Biochemist: The target is the chi subunit of bacterial DNA polymerase III. The site mixes aromatic rings and prolines with polar loops and charges, so how does a small helical binder cover the greasy parts while satisfying the polar ones?

Target: MYRDTCKSIHSFFRVKAGKQQITLYPHCLMNIYFAETTVAEQRGLLCRWTERFYMEKKRVQIFVDSMAAAQLIDQVLWTYSQSSFIPHVIFSAGTGGKPPGEPVLITPGEFKLAGFETVICDSPADLLFMSKFETAVHFILRDDTERMQQSRVMWQRARDSGFNPVHVQYEKN

Starting binder: NLRYEVAKALARYKKAVFEYREARRNNGNLSPEELQRFKERISQAYREYRRKLEEAEEALAEQQ

Predicted complex (target, then binder):
């Protein structure tokens, strides 16, 4: 029957009221994590989110807004850890074939691949795009006032649209 | 058999990853050419492993 999957892979998953009317409106099943970080730490945190989803056997798109950003993320993923390794490759839209077999794809542009239900956004993405996934990660840059305000607006729009925004507190490692 | 071929392909992938990690640990800074060669070997080994796995899964589905 309808199973309530408001539980997340992280304990930070938020559940609306828990009333049965949520089962009548399944849009509450979509999670958008708003993860606090800094400009300098964002890409390291991105790698840790990517690794967590990979270890949970999720297929992950990493949204980037340019090929230059894609190449930087590729380099960071190859080198961020000496103890772990995440299979990944850059994949651009417009190829007619299957996506590559790697479980993590760095994708320039806002498009969703079949079989990928998790997106991590290196830069702010449109809320409608993120909503196509079961899980999205958005980074809040606590040391950038304009980005902070943009995240507050996106948070309110996500709540008003029936998505499940989940705040993840800043944790310095 | 196909299961054995999958296990061999996985072992080759794990070996390629291990060799990369050892090279980084021992040298610290790989040249761009060295890094690219490791990337190519790992990516090729991973895709071969995935291909063998899909082949084995298709063969099992055909038996049913």
């Amino acid at each position: 029957m309808y199973r309530d999957t408001c539980k997340s892979i992280h304990s930070f998953f938020r559940v609306k009221a828990g009333k049965q009317q949520i089962t009548l409106y399944p849009h509450c099943l979509m999670n958008i994590y708003f993860a606090e970080t800094t400009v300098a730490e964002q890409r390291g945190l991105l790698c840790r989110w990517t690794e967590r989803f990979y270890m949970e056997k999720k297929r992950v798109q990493i949204f980037v807004d340019s090929m230059a950003a894609a190449q930087l993320i590729d380099q960071v993923l190859w080198t961020y850890s000496q103890s772990s390794f995440i299979p990944h490759v850059i994949f651009s839209a417009g190829t007619g074939g299957k996506p590559p077999g790697e479980p993590v794809l760095i994708t320039p542009g806002e498009f969703k691949l079949a079989g990928f239900e998790t997106v991590i956004c290196d830069s702010p993405a449109d809320l409608l795009f993120m909503s196509k996934f079961e899980t999205a990660v958005h980074f809040i840059l606590r040391d950038d006032t304009e980005r902070m305000q943009q995240s507050r607006v996106m948070w309110q729009r996500a709540r008003d649209s029936g998505f499940n925004p989940v705040h993840v507190q800043y944790e310095k490692n | 058999n196909l299961r054995y071929e999958v296990a061999k392909a996985l072992a080759r992938y794990k070996k390629a990853v291990f060799e990369y990690r050892e090279a980084r640990r021992n040298n610290g800074n790989l040249s761009p050419e060295e890094l690219q060669r490791f990337k190519e070997r790992i990516s090729q080994a991973y895709r071969e492993y995935r291909r063998k796995l899909e082949e084995a899964e298709e063969a099992l589905a055909e038996q049913q």

Structural biologist: All structures and outcomes here are computed predictions, not measurements. Initially, the binder's first helix meets target W78, F85 and the loop between them, while its second reaches target W78, P87 and the stretch around E102.

Biochemist: Are the binder changes K39→E, Y46→F and R47→E together predicted to strengthen or weaken binding?

Structural biologist: To weaken it, leaving no reliable pose. On the second helix, K39 and R47 originally form salt bridges with target D74 and E102, so glutamates plausibly bring repulsion. Y46, against target P87, also loses its hydroxyl, and these effects can't be separated.

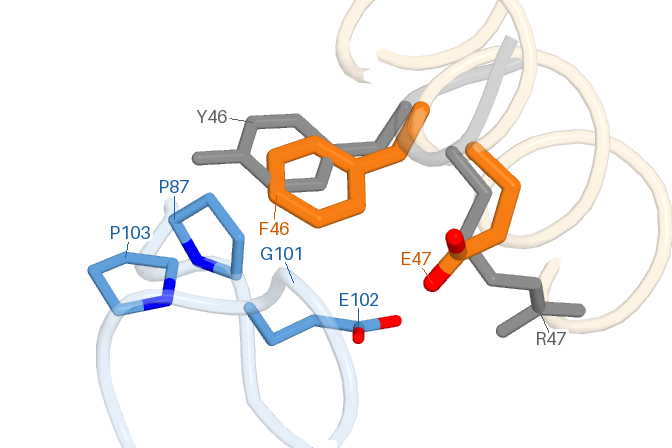
Y46→F and R47→E overlaid on the earlier pose near target P87 and E102, with old side chains gray, new ones orange and target residues blue. Each close-up shows one of several predicted models, with close polar atoms joined by dashes; the discussion ignores those that don't recur across predictions.

Biochemist: How does binding shift, if at all, with Y13→F, Y20→A and S43→H?

Structural biologist: Predicted binding shifts sharply upward, making this the baseline. On the first helix, residue 13 moves from target F85 to P87, while residue 20 gives up target W78 for F85, which binder R21 and R24 now also touch. On the second, H43 replaces a glancing serine, contacting target W78 and H88 and hydrogen-bonding to E102. The credit can't be divided.

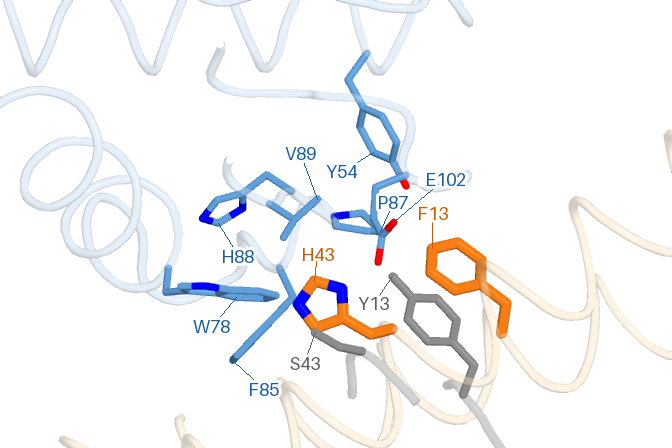
S43→H and Y13→F with target W78, F85, P87 and E102.

Biochemist: In what direction would R21→Q, H43→T and R50→I move binding?

Structural biologist: Downward, in the prediction. Q21 keeps arginine's hydrogen bond to the target's S83 backbone, but T43 loses the bond to target E102 and only grazes W78. I50 drops the contact with like-charged target R59, evidently without compensating.

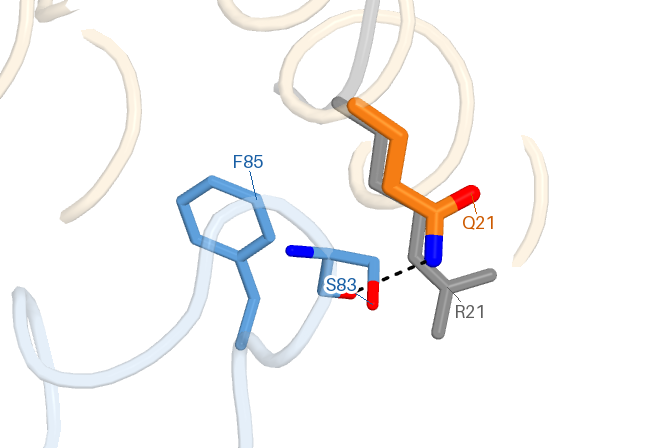
R21→Q beside target S83 and F85.

Biochemist: After L30→M, does the binder attach better?

Structural biologist: No, it is predicted to attach about as before, so leucine stays. Either side chain, in the loop between the helices, merely brushes target F85.

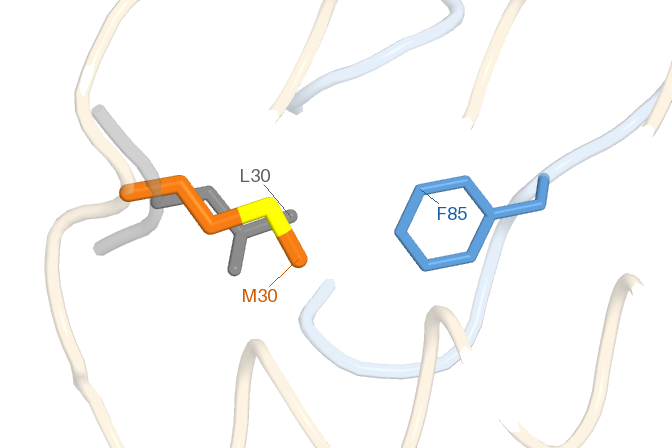
L30→M near target F85.

Biochemist: Is Y46→H predicted to strengthen or weaken binding?

Structural biologist: To weaken it greatly, with no dependable pose. Tyrosine lies against target P87, G101, E102 and P103. Prolines pair well with broad aromatic faces, and histidine is probably too small and polar.

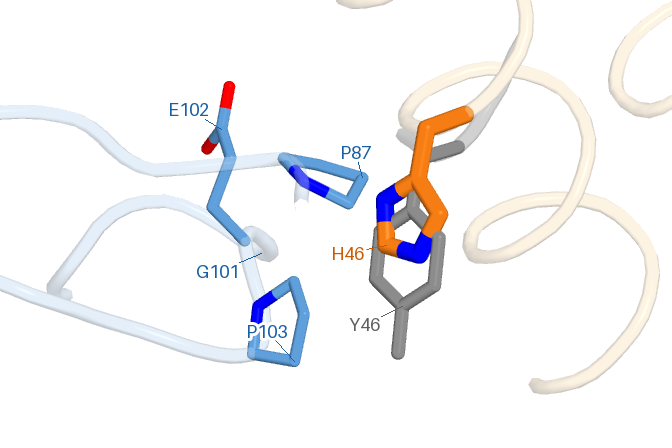
Y46→H with target P87, G101, E102 and P103.

Biochemist: How does binding shift with L10→E?

Structural biologist: It shifts upward in the model, and E10 joins the baseline. Neither residue at this first-helix position holds a steady target contact, so the contacts don't explain the gain.

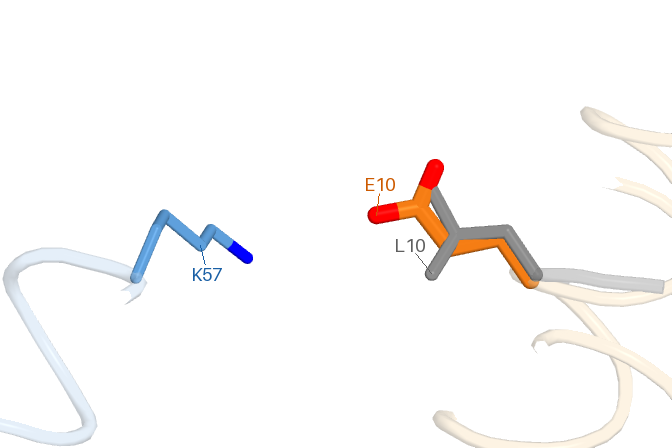
L10→E and target K57.

Biochemist: Which way would R21→E move binding?

Structural biologist: Downward, by prediction. Glutamate touches target S83 and F85 but loses the hydrogen bond to the S83 backbone, presumably because it cannot donate one as arginine does.

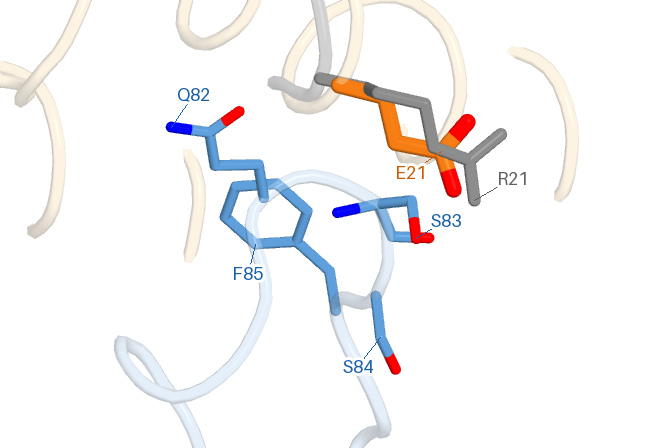
R21→E beside target S83 and F85.

Biochemist: Does the binder attach better after E10→P, R24→Q and K39→H?

Structural biologist: No, it is expected to attach far less well, and has no credible pose. In the baseline, R24 hydrogen-bonds to the backbone of target W78 and S81, and K39 rests against W78. Both are replaced, and proline may also disrupt the first helix.

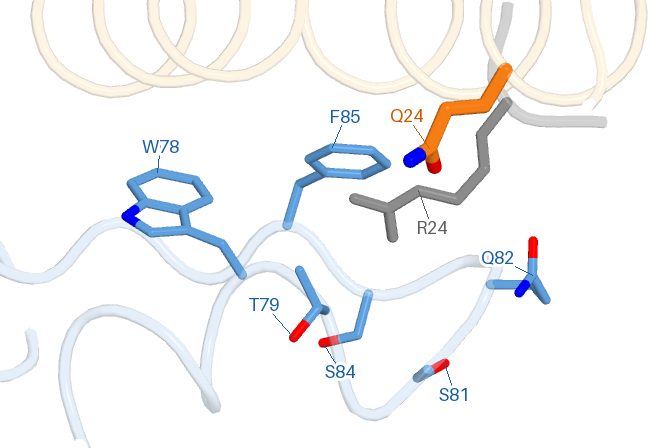
R24→Q overlaid on the earlier pose near target W78, S81 and F85.

Biochemist: Is A20→L predicted to strengthen binding or weaken it?

Structural biologist: To weaken it severely, and no convincing pose emerges. Alanine sits against target F85, so leucine likely crowds the space that ring occupies.

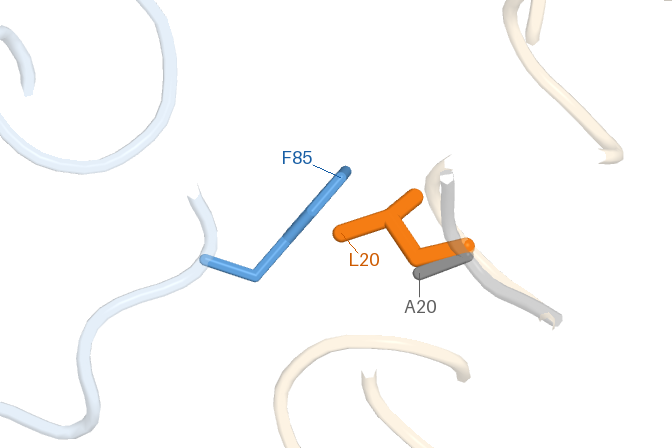
A20→L overlaid on the earlier pose beside target F85.

Biochemist: What shift comes with E10→N, R24→L and K39→I?

Structural biologist: A steep predicted drop, without a reliable pose. Leucine's side chain cannot make R24's hydrogen bonds to the target backbone, though replacing E10, or K39 beside target W78, may contribute.

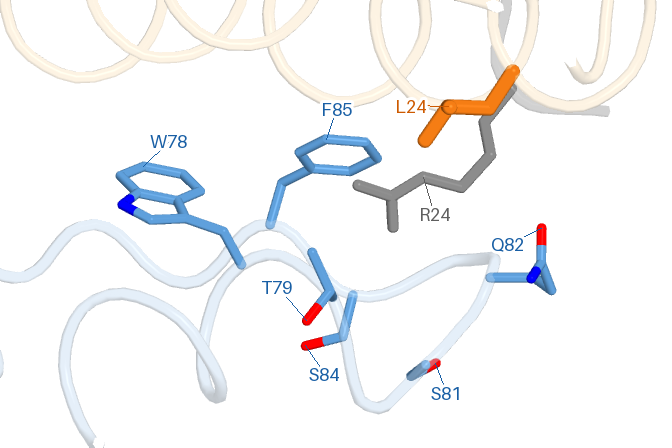
R24→L overlaid on the earlier pose near target W78, S81 and F85.

Biochemist: In what direction would L35→Q, I42→V and E54→L move binding?

Structural biologist: Far downward in the model, which finds no firm pose. All lie on the second helix. Valine shortens the side chain spanning target F85 and P87, L54 cannot keep the salt bridge to target K98, and Q35 replaces a marginal contact. No single cause stands out.

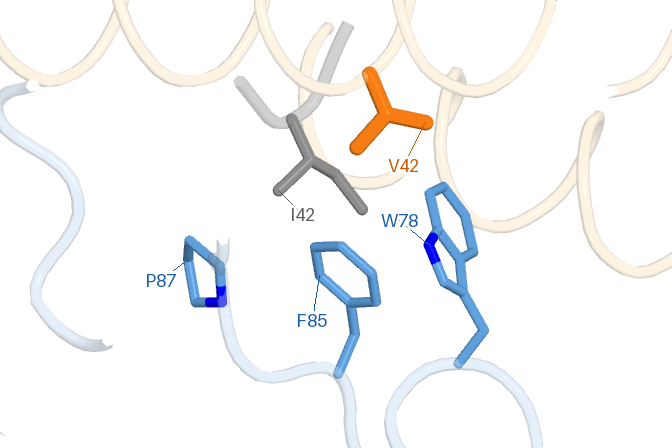
I42→V with target W78, F85 and P87.

Biochemist: After K39→F, H43→R and R47→N, is attachment better?

Structural biologist: No, it is predicted to be much poorer, with the pose unresolved. K39 and H43 normally meet target W78, while H43 and R47 bond to target E102. The changes may disturb both anchors at once.

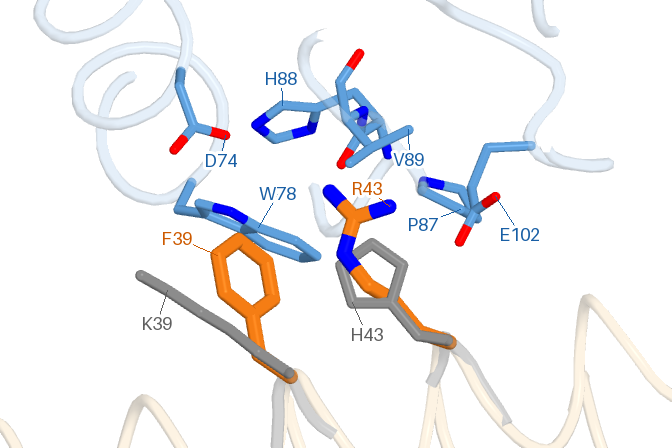
H43→R and K39→F overlaid on the earlier pose near target W78 and E102.

Biochemist: Are F13→Y, R21→L and L53→K predicted to strengthen or weaken binding?

Structural biologist: To weaken it greatly. Y13 gains a hydrogen bond to target Y54, and binder E10 pairs with target K57, but binder K14 also approaches that positive charge. L21 loses the bond to the target's S83 backbone, a plausible cost. Residue 53 makes no steady contact either way.

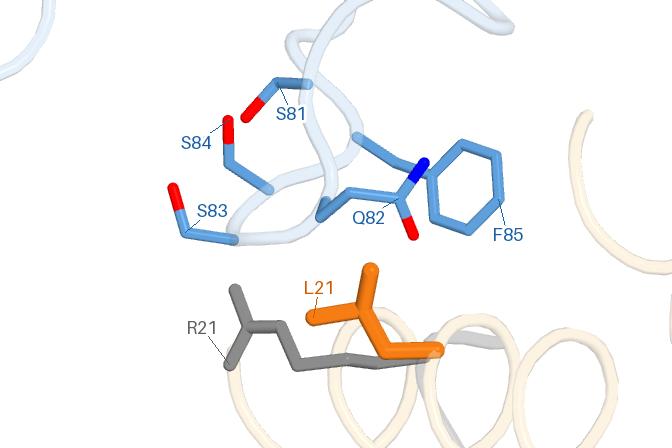
R21→L beside target S83, S84 and F85.

Biochemist: How does binding shift with R24→Q alone?

Structural biologist: Sharply downward, as modelled. Glutamine still touches target F85 but loses Q82 and the backbone bonds to W78 and S81. It probably lacks arginine's reach and spread of donors.

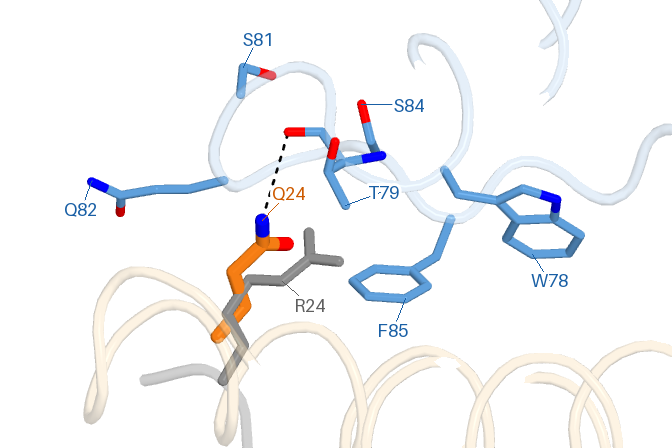
R24→Q with target W78, S81, Q82 and F85.

Biochemist: Which way would H43→Y move binding?

Structural biologist: Far downward in the prediction, with no trustworthy pose. Histidine fits against target W78 while bonding to E102. Tyrosine is longer and probably cannot do both.

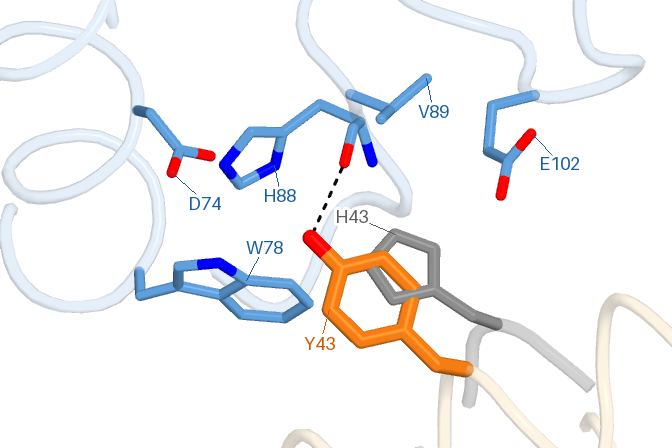
H43→Y with target W78, H88 and E102.

Biochemist: Does the binder attach better after E10→W, A20→Y and R50→K?

Structural biologist: No, predicted attachment is much weaker. Y20 regains its original hold on target W78, but binder R24 loses target Q82 and F85, and binder I42 loses P87, suggesting a return toward the starting arrangement. W10 finds no steady partner and K50 only skims target G101; either could contribute.

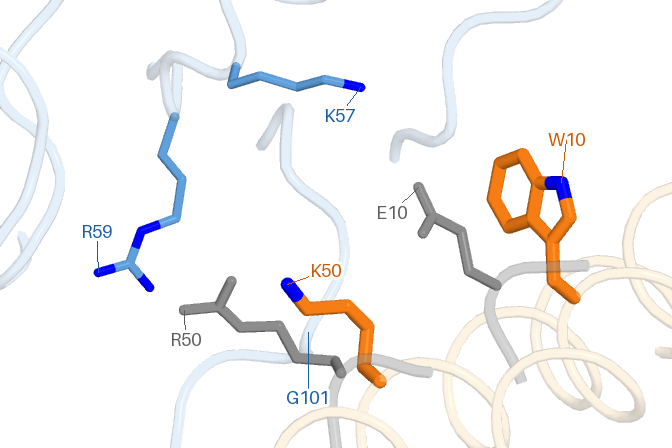
R50→K and E10→W with target K57, R59 and G101.

Biochemist: Is R24→I predicted to strengthen or weaken binding?

Structural biologist: To weaken it greatly, leaving no dependable pose. Isoleucine offers no side-chain donor to the backbone of target W78 and S81, so a greasy group alone seems insufficient.

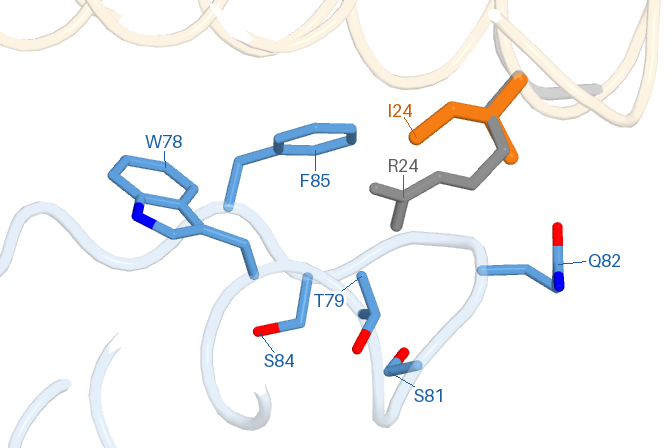
R24→I overlaid on the earlier pose near target W78, S81 and F85.

Biochemist: How does binding shift with G28→H, Y46→W and E54→D?

Structural biologist: Upward in the prediction, giving a new baseline. W46 keeps target P87, E102 and P103, adds Y54, and hydrogen-bonds to the G101 backbone. H28, in the loop, has no steady contact, and D54 loses the salt bridge to target K98. The larger ring is the likeliest contributor, though it isn't tested alone.

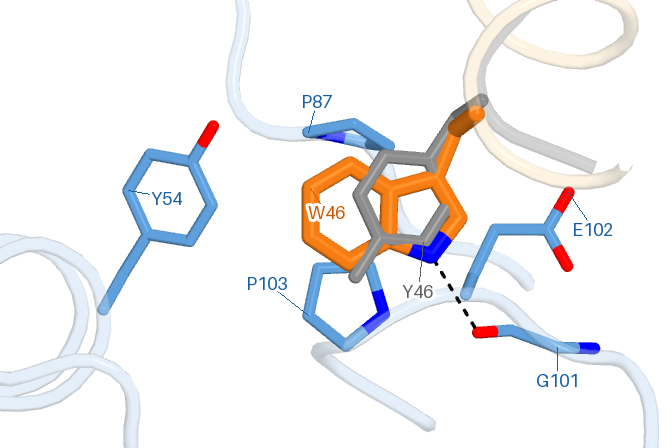
Y46→W with target Y54, P87, G101, E102 and P103.

Biochemist: Which design comes out best overall?

Structural biologist: That one, carrying L10→E, Y13→F, Y20→A, G28→H, S43→H, Y46→W and E54→D. It is predicted to bind far better than the start, with a confidently modelled interface.

Final binder: NLRYEVAKAEARFKKAVFEAREARRNNHNLSPEELQRFKERIHQAWREYRRKLDEAEEALAEQQ

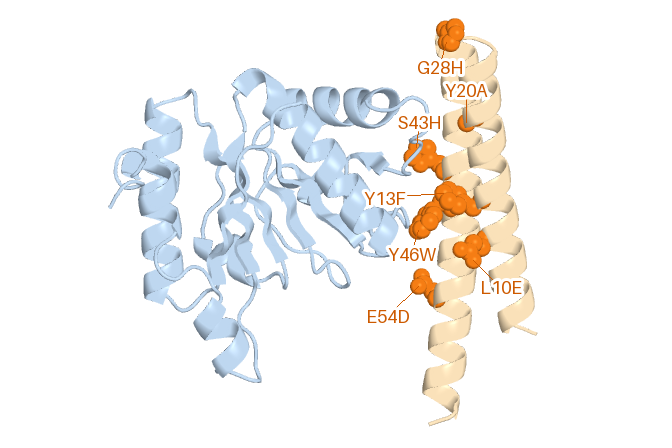
The whole final complex, with the target pale blue, the binder pale orange and side chains that differ from the start as orange spheres.

Biochemist: So what does this target want from a binder?

Structural biologist: On the binder's first helix, the predictions favor arginines at 21 and 24 donating hydrogen bonds to the target backbone, with a small residue at 20 against target F85. On the second, they favor histidine at 43 between target W78 and E102, and a large aromatic at 46 over target P87 and P103. Glutamate at binder position 10 also helps, for unclear reasons.

Binder F13 and I42 cover target P87, K39 rests on target W78, and R47 pairs with target E102, though these are only changed in combination. The predictions argue against acid at binder position 21, added bulk at 20, shorter or greasy replacements at 24, tyrosine at 43, and a small polar ring at 46.